Fitting a nanobody to an acidic patch on a Pelagomonadales protein

How can a binder cover a surface where negatively charged aspartates lie right beside greasy side chains? Carboxylates are costly to remove from water, while hydrocarbon prefers to be buried. This is the problem posed by a site on an expressed protein from Pelagomonadales, whose sequence here may be just one domain. All structures are models, and the effects on binding are estimates that no experiment has tested.

Target: MYHLDDDNRYIMVMGVGPEGSDGNYTSFAPFQIPIEYDYDVLDLKHIIQAQLGFDPDDINLRCAGDFRPDESKMGPIFGRWFKEGWHMQASVYPKGWKSALEKWREENSK

Starting nanobody: QVKLEESGGGLVQAGGSLRLSCAASGSIGIIRLIGWFRQAPGKEREFVADIHLKINLTYYADSVKGRFTIYRDNYKNTVYLQMNSLKPEDTAVYYCNARRRPRTNKYWGQGTQVTVSS

Backbone model:
């Protein structure tokens, strides 16, 4: 599960990207990125842009259960998981994404 | 407060090469991307190339892929654009740009003219 004698660390990127011209969120296959302790969320967004073409200003990343601001660092976000090289995940959400529950609440609170 | 100073422009024949330089100074620690944009007379400013200062990523406009190479010198805080196989349509004022995010124009240089004669 992790790299005890190897300083390399990896994060799995998954989720959906911004709406395309057809109005649907863009699907993509999950992929791994090598990461460093001091990479921040913005650095990840730039790597995602290089791989998938999504503009950093059009997506948010959820890591370790929370949406993280651009300046949040991989090491502090994941703590022991980063130090021990356990499975780490960044979930891509388009800006403006709403869960089905959020959409239902908005329609039923008007 | 980031200052950008471009140099290296000039007149060159089609097929020739130029190297542009962008020297960055000031509070560069907040900057993630330094890159080049260009503007020909009567046209909108367009993206040419980017380099990420912290990780090994470069990105190019389709029109320059394979001909232009962006790279940096950490010791001088300088980003270069090597332009090979130049064409008349590359004629433009080239602007260095520094920013945190791709769409935000935070800091611009004054521009350097590149003229490619046929």
């Amino acid at each position: 599960m992790y790299h005890l004698d190897d300083d390399n660390r990896y994060i799995m990127v998954m989720g959906v990207g911004p709406e395309g011209s057809d109005g649907n969120y863009t699907s993509f296959a999950p992929f791994q990125i090598p990461i460093e302790y001091d990479y921040d969320v913005l650095d990840l967004k730039h790597i995602i842009q290089a791989q998938l073409g999504f503009d950093p200003d059009d997506i948010n990343l959820r890591c370790a259960g929370d949406f993280r601001p651009d300046e949040s660092k991989m090491g502090p976000i994941f703590g022991r998981w980063f130090k021990e090289g356990w499975h780490m995940q960044a979930s891509v959400y388009p800006k403006g994404w709403k869960s089905a529950l959020e959409k239902w609440r908005e329609e039923n609170s008007k | 407060q980031v200052k950008l100073e471009e140099s290296g422009g000039g007149l060159v024949q089609a097929g020739g090469s130029l190297r542009l330089s962008c020297a960055a100074s000031g509070s560069i620690g907040i900057i993630r991307l330094i890159g080049w944009f260009r503007q020909a007379p009567g046209k909108e400013r367009e993206f040419v190339a980017d380099i990420h200062l912290k990780i090994n990523l470069t990105y190019y406009a389709d029109s320059v892929k394979g001909r232009f190479t962006i790279y940096r010198d950490n010791y001088k805080n300088t980003v270069y654009l090597q332009m090979n196989s130049l064409k008349p349509e590359d004629t433009a004022v080239y602007y260095c740009n520094a920013r945190r995010r791709p769409r935000t124009n935070k800091y611009w240089g004054q521009g350097t003219q590149v003229t490619v004669s046929s």

Residues are numbered sequentially along each chain, not by an antibody scheme. Every mutation is in the nanobody, and each mutant is compared with the template, the best design so far.

Q: The starting design has no reliable pose, so its contacts are unknown. What do His52→Tyr, Ile55→Leu and Leu57→Ile do in CDR2?

A: The predicted effect is positive, and this mutant becomes the template. Tyr52 hydrogen-bonds to target Asp43 and lies against it and His46. Leu55 packs against target Tyr39, Asp43 and Ile47, and Ile57 against His46 and Ile47. Together they plausibly give CDR2 a fit along the helix.

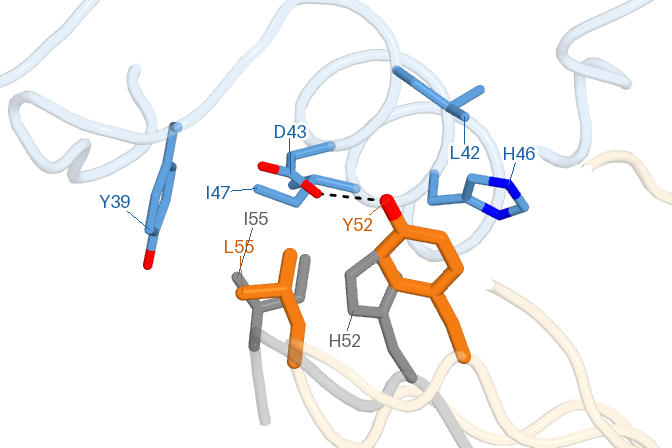
His52→Tyr and Ile55→Leu near Tyr39, Asp43, His46 and Ile47, with old side chains gray, new ones orange and target residues blue. Here and below, any dashes link polar atoms that lie close in one sampled model; only those that persist from model to model count as bonds in the text.

Q: Arg32 in CDR1 pairs with target Asp40 and Asp43 and, like Arg100 in CDR3, touches target Leu42. Leu55 covers target Tyr39, Asp43 and Ile47. What follows from Arg32→Lys, Leu55→Trp and Arg100→Met?

A: The mutant scores far below the template and cannot be placed reliably. Tryptophan may be too bulky, or the arginines may be missed.

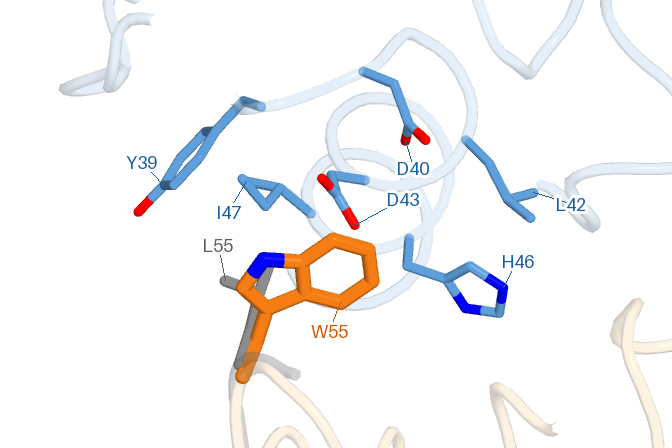
Leu55→Trp overlaid on the template's pose, near target Tyr39, Asp43 and Ile47.

Q: Leu33 touches target His46, Tyr59 hydrogen-bonds to target His46 and Gln49, and Arg103 pairs with target Asp55, Asp57 and Asp58. How do Leu33→Phe, Tyr59→Phe and Arg103→Gly fare?

A: They are predicted to impair binding severely, leaving no dependable pose. Added bulk, a lost hydroxyl and a lost charge arrive together, so none can be singled out.

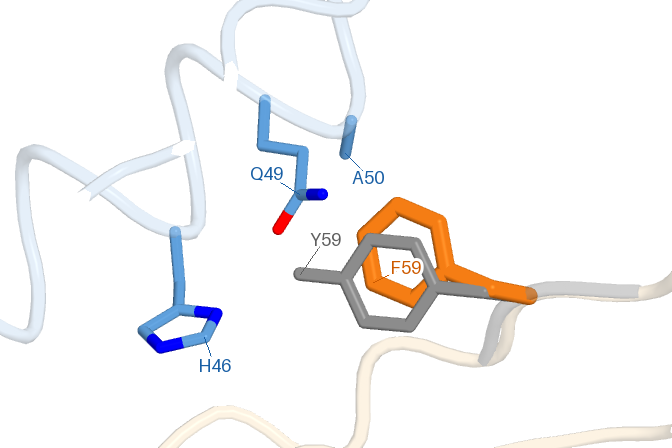
Tyr59→Phe overlaid on the template's pose, near target His46, Gln49 and Ala50.

Q: Lys54 pairs with target Asp43 and hydrogen-bonds to the Asp38 backbone, but lies near the target's positive Lys73. Leu55 rests on target Tyr39, Asp43 and Ile47. What about Lys54→Tyr with Leu55→Arg?

A: The predicted effect is strongly negative, with no settled pose. Moving the charge along by one residue may both abandon an aspartate and spoil a hydrophobic contact.

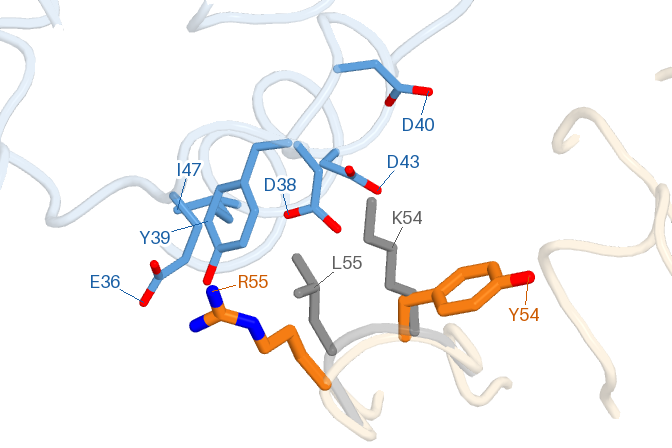
Lys54→Tyr and Leu55→Arg overlaid on the template's pose, near target Asp38, Tyr39, Asp43 and Ile47.

Q: Tyr52 hydrogen-bonds to target Asp43 and packs against it and His46. What does Tyr52→Asn do?

A: It is predicted to diminish binding sharply, and the pose becomes uncertain. Asparagine can still donate hydrogen bonds, but probably lacks the ring's reach and packing surface.

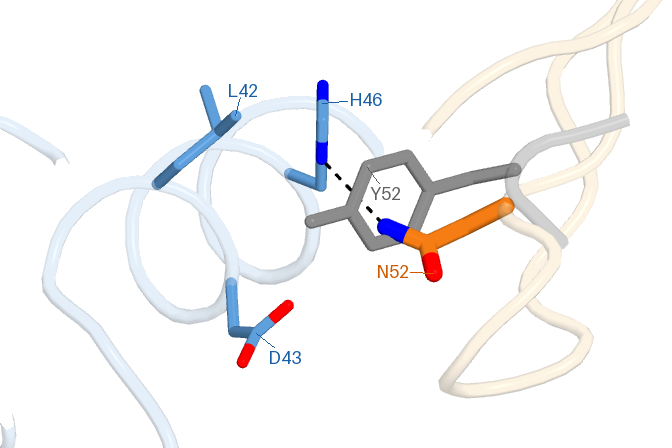
Tyr52→Asn near target Leu42, Asp43 and His46.

Q: Leu33 leans on target His46, while Tyr59 hydrogen-bonds to target His46 and Gln49. What happens with Leu33→Ser and Tyr59→Ser?

A: The pair is predicted to improve binding and is carried forward. Ser33 only grazes His46, Ser59 has no lasting contact, and Lys54 is no longer close to target Lys73. Relief of crowding or repulsion could contribute, but the contacts do not clearly explain the gain.

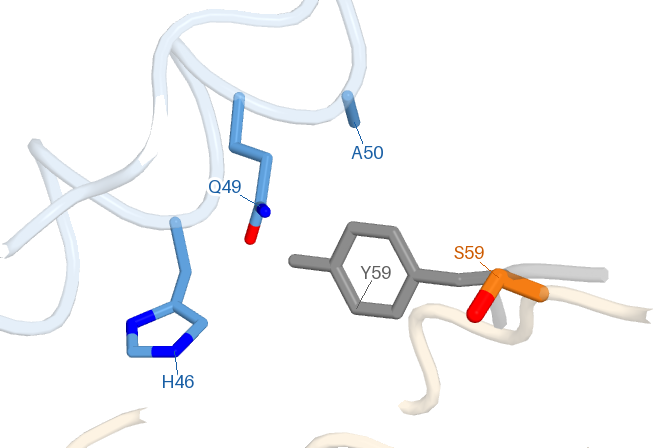
Tyr59→Ser near target His46, Gln49 and Ala50.

Q: Arg103 now pairs with target Asp55 and Asp58 and makes a backbone hydrogen bond to Asp57. What does Arg103→Gly do alone?

A: The mutant scores above the template and replaces it. Gly103 makes no stable contact, but the pose shifts. Arg32 leaves target Asp40 and Asp43 for Asp57, Tyr52 reaches target Leu42, and Lys54 loses its bond to the target backbone. Removing the long side chain may let the nanobody settle more favorably.

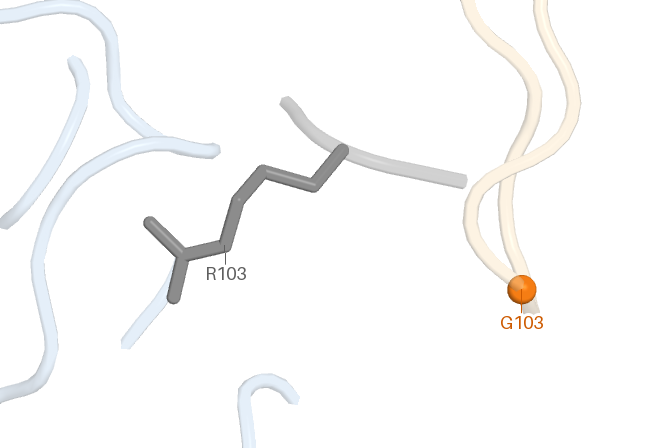
Arg103→Gly with the old binder overlaid on the new pose, and no target residue close enough to draw.

Q: In this pose Tyr52 lies across target Leu42, Asp43 and His46, hydrogen-bonding to Asp43. How does Tyr52→Asn fare here?

A: The predicted effect is strongly negative. Asn52 hydrogen-bonds to Asp43 and His46 but no longer packs against Leu42 or Asp43, and Arg32 returns to its earlier partners. Both asparagine mutants suggest that hydrogen bonding cannot replace the ring.

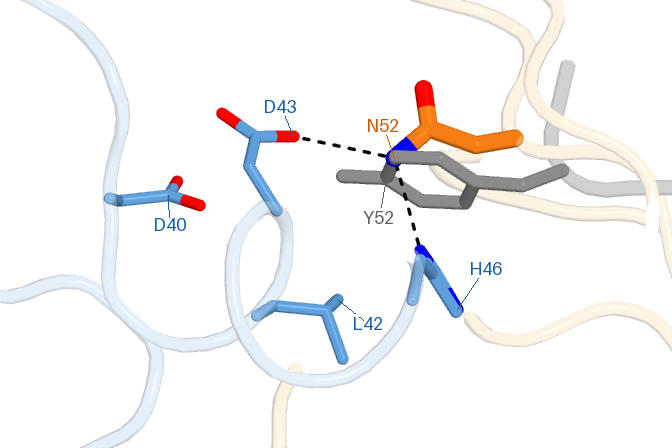
Tyr52→Asn near target Asp40, Leu42, Asp43 and His46.

Q: The nanobody's Asp50 just brushes target His46 and Gln49. What comes of Asp50→Tyr?

A: It is predicted to impair binding greatly, and no convincing pose emerges. A large ring may not fit here, even though the mutation removes a negative charge from a binder facing acids.

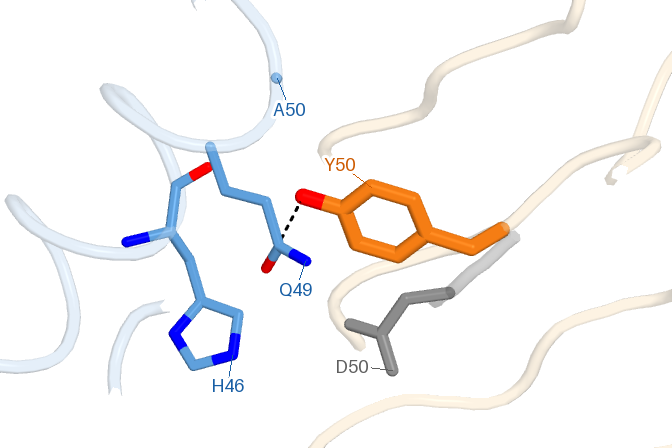
Asp50→Tyr near target His46, Gln49 and Ala50.

Q: Ser59 now touches target Gln49 and hydrogen-bonds to the backbone of target Ala50. What is the effect of Ser59→Glu?

A: The mutant scores far below the template. Glu59 keeps those contacts and CDR2 gains others, but Arg32 loses its salt bridge to target Asp57, and Arg99 its bridge to target Asp55. Extra negative charge may unsettle the fit to this acidic surface.

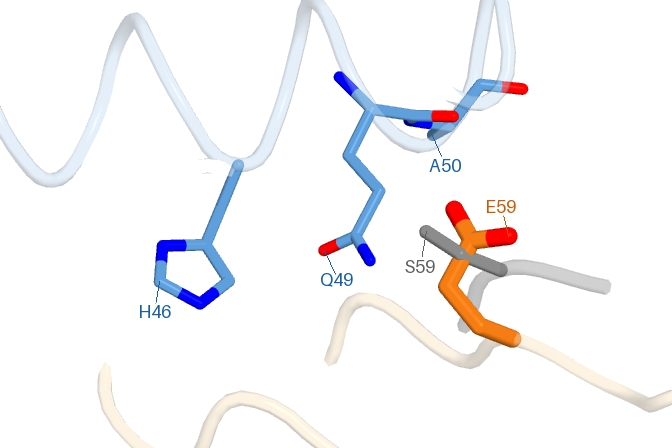
Ser59→Glu near target His46, Gln49 and Ala50.

Q: Arg99 in CDR3 forms salt bridges with target Asp55 and Asp57. What does Arg99→Gly do?

A: It is predicted to diminish binding steeply, with no trustworthy pose left. Glycine offers these carboxylates no counter-charge, which probably removes an anchor.

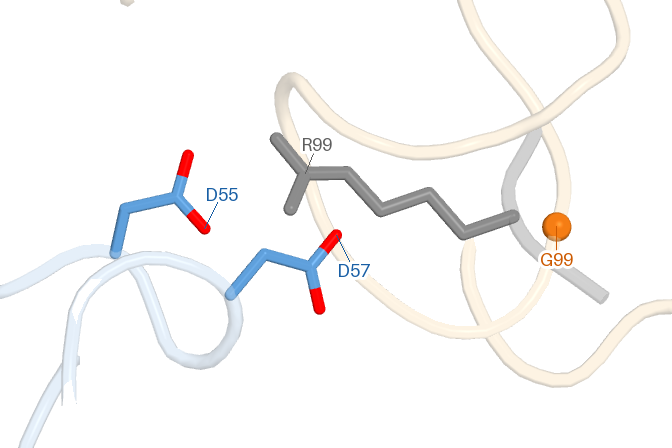
Arg99→Gly overlaid on the template's pose, near target Asp55 and Asp57.

Q: Leu55 touches target Tyr39 and Asp43, Ile57 touches target Ile47, and Arg101 pairs with target Asp40 while resting on Leu42. What about Leu55→Met, Ile57→Val and Arg101→Leu?

A: The predicted effect is heavily negative, and the mutant has no clear placement. Losing the Asp40 salt bridge is a plausible cause, though altered CDR2 packing could also matter.

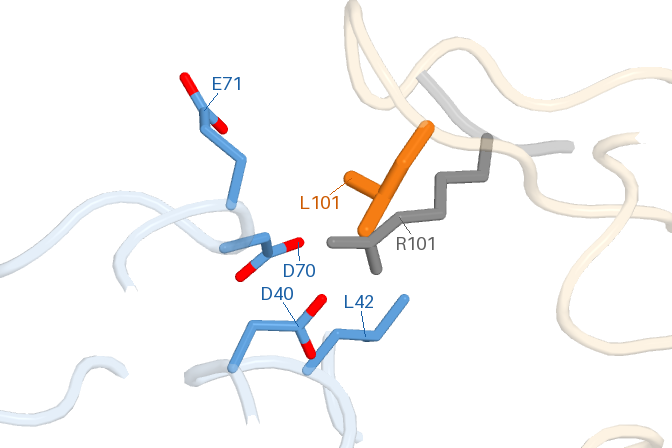
Arg101→Leu near target Asp40 and Leu42.

Q: What happens when Arg99→Asn puts a neutral polar group in place of the partner of target Asp55 and Asp57?

A: The mutant falls far below the template in predicted binding. Asn99 has no persistent contact, Arg32 moves from target Asp57 to Asp40, and Arg101 lets go of target Asp40 and Leu42. Like the glycine mutant, this suggests that position 99 needs length and positive charge.

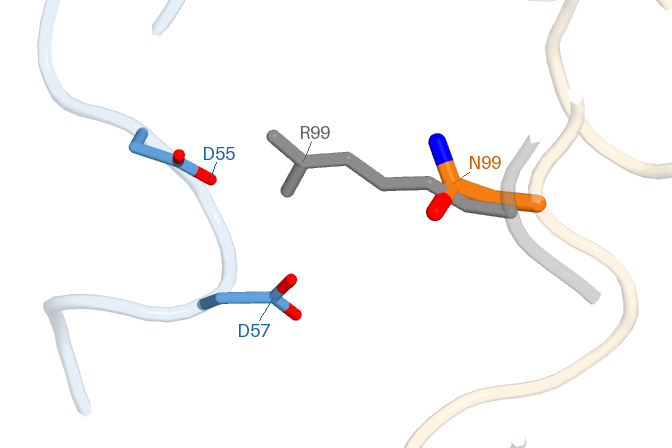
Arg99→Asn near target Asp55 and Asp57.

Q: Ile57 packs against target Ile47. How does Ile57→Arg compare?

A: It is predicted to impair binding substantially. Arg57 still touches Ile47, and Leu55 now does too, so the contacts alone do not explain the drop. A charge beside this hydrophobic spot, with no salt bridge to compensate, may be costly.

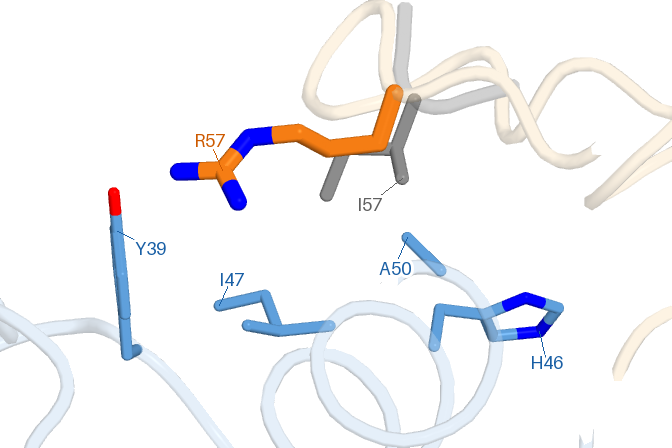
Ile57→Arg near target Tyr39, His46, Ile47 and Ala50.

Q: Arg32 rests on target Leu42 and pairs with target Asp57, while Ile57 meets target Ile47. What do Arg32→Lys and Ile57→Phe do?

A: This mutant scores far below the template and lacks a credible pose. Lysine keeps the charge but not arginine's broad hydrogen-bonding head, and phenylalanine adds bulk. Either could be responsible.

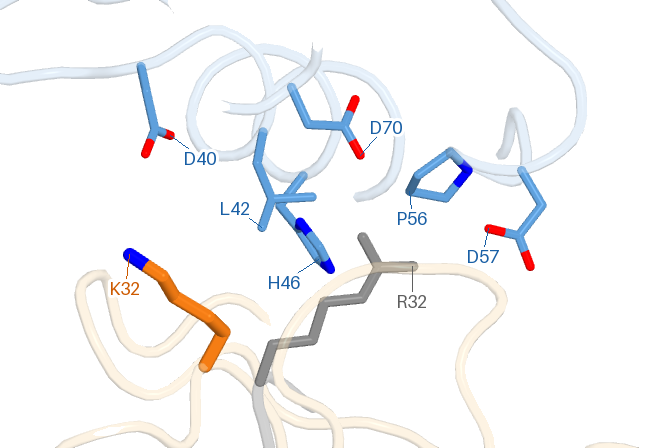
Arg32→Lys near target Leu42, His46 and Asp57.

Q: Pro102 in CDR3 has no regular contact with the target. What comes of Pro102→Lys?

A: It is predicted to boost binding, and the mutant becomes the template. Lys102 makes no lasting contact either, but Arg32 gains a hydrogen bond to target His46. A freer loop or longer-range attraction to the acidic surface may be at work.

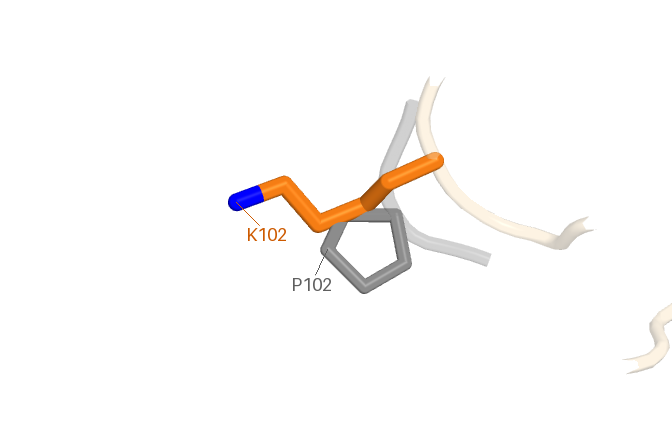
Pro102→Lys, with no target residue close enough to draw.

Q: Lys54 now pairs with target Asp40 and Asp43, and Ile57 touches target Ile47. How do Lys54→His and Ile57→Met fare?

A: The predicted effect is strongly negative. His54 hydrogen-bonds to Asp43 but forms no salt bridge, while Met57 touches target Ile47 and Ala50. Histidine is mostly neutral, so lost charge is a likely reason, although methionine's part is not isolated.

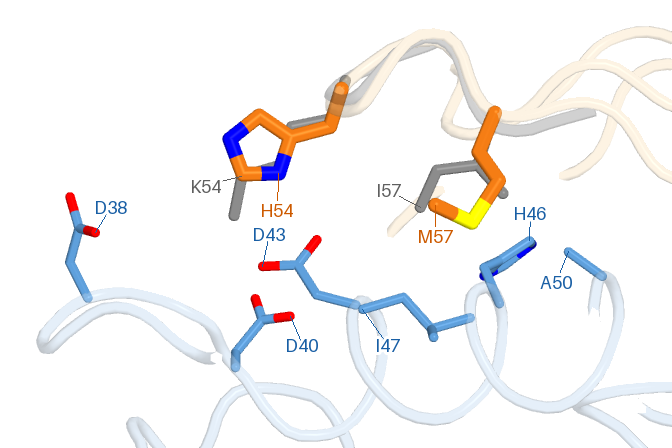
Lys54→His and Ile57→Met near target Asp40, Asp43, Ile47 and Ala50.

The best design is the Pro102→Lys mutant, which also carries Leu33→Ser, His52→Tyr, Ile55→Leu, Leu57→Ile, Tyr59→Ser and Arg103→Gly. It scores far above the start, and its interface is modeled with confidence.

Final nanobody: QVKLEESGGGLVQAGGSLRLSCAASGSIGIIRSIGWFRQAPGKEREFVADIYLKLNITSYADSVKGRFTIYRDNYKNTVYLQMNSLKPEDTAVYYCNARRRKGTNKYWGQGTQVTVSS

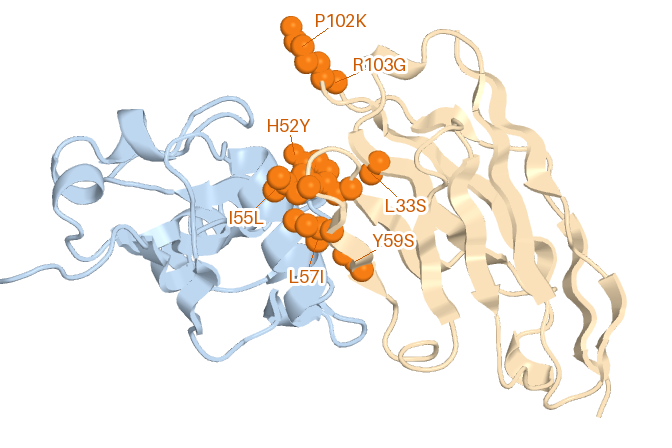
The final complex, with the target pale blue, the nanobody pale orange and side chains that differ from the start as orange spheres.

For this target, the predictions favor long, positive side chains that meet the aspartates: Arg99 at target Asp55 and Asp57, Arg32 at Asp57, Lys54 at Asp40 and Asp43, and Arg101 at Asp40. The evidence is most direct for Arg99, since the others change only alongside further mutations. Against the helix, they favor a tyrosine at 52 that spans target Leu42, Asp43 and His46, with medium-sized hydrophobic residues nearby: Leu55 at target Tyr39 and Ile57 at target Ile47.

Small residues suit positions 33 and 59, tested as a pair, and position 103, while lysine suits 102 without a steady contact. The predictions disfavor shrinking Tyr52, neutralizing Arg99, a bulky ring at 50, an acid at 59 and arginine at 57. Positive charge appears to help only where it fits, since removing Arg103 is favorable despite its salt bridges.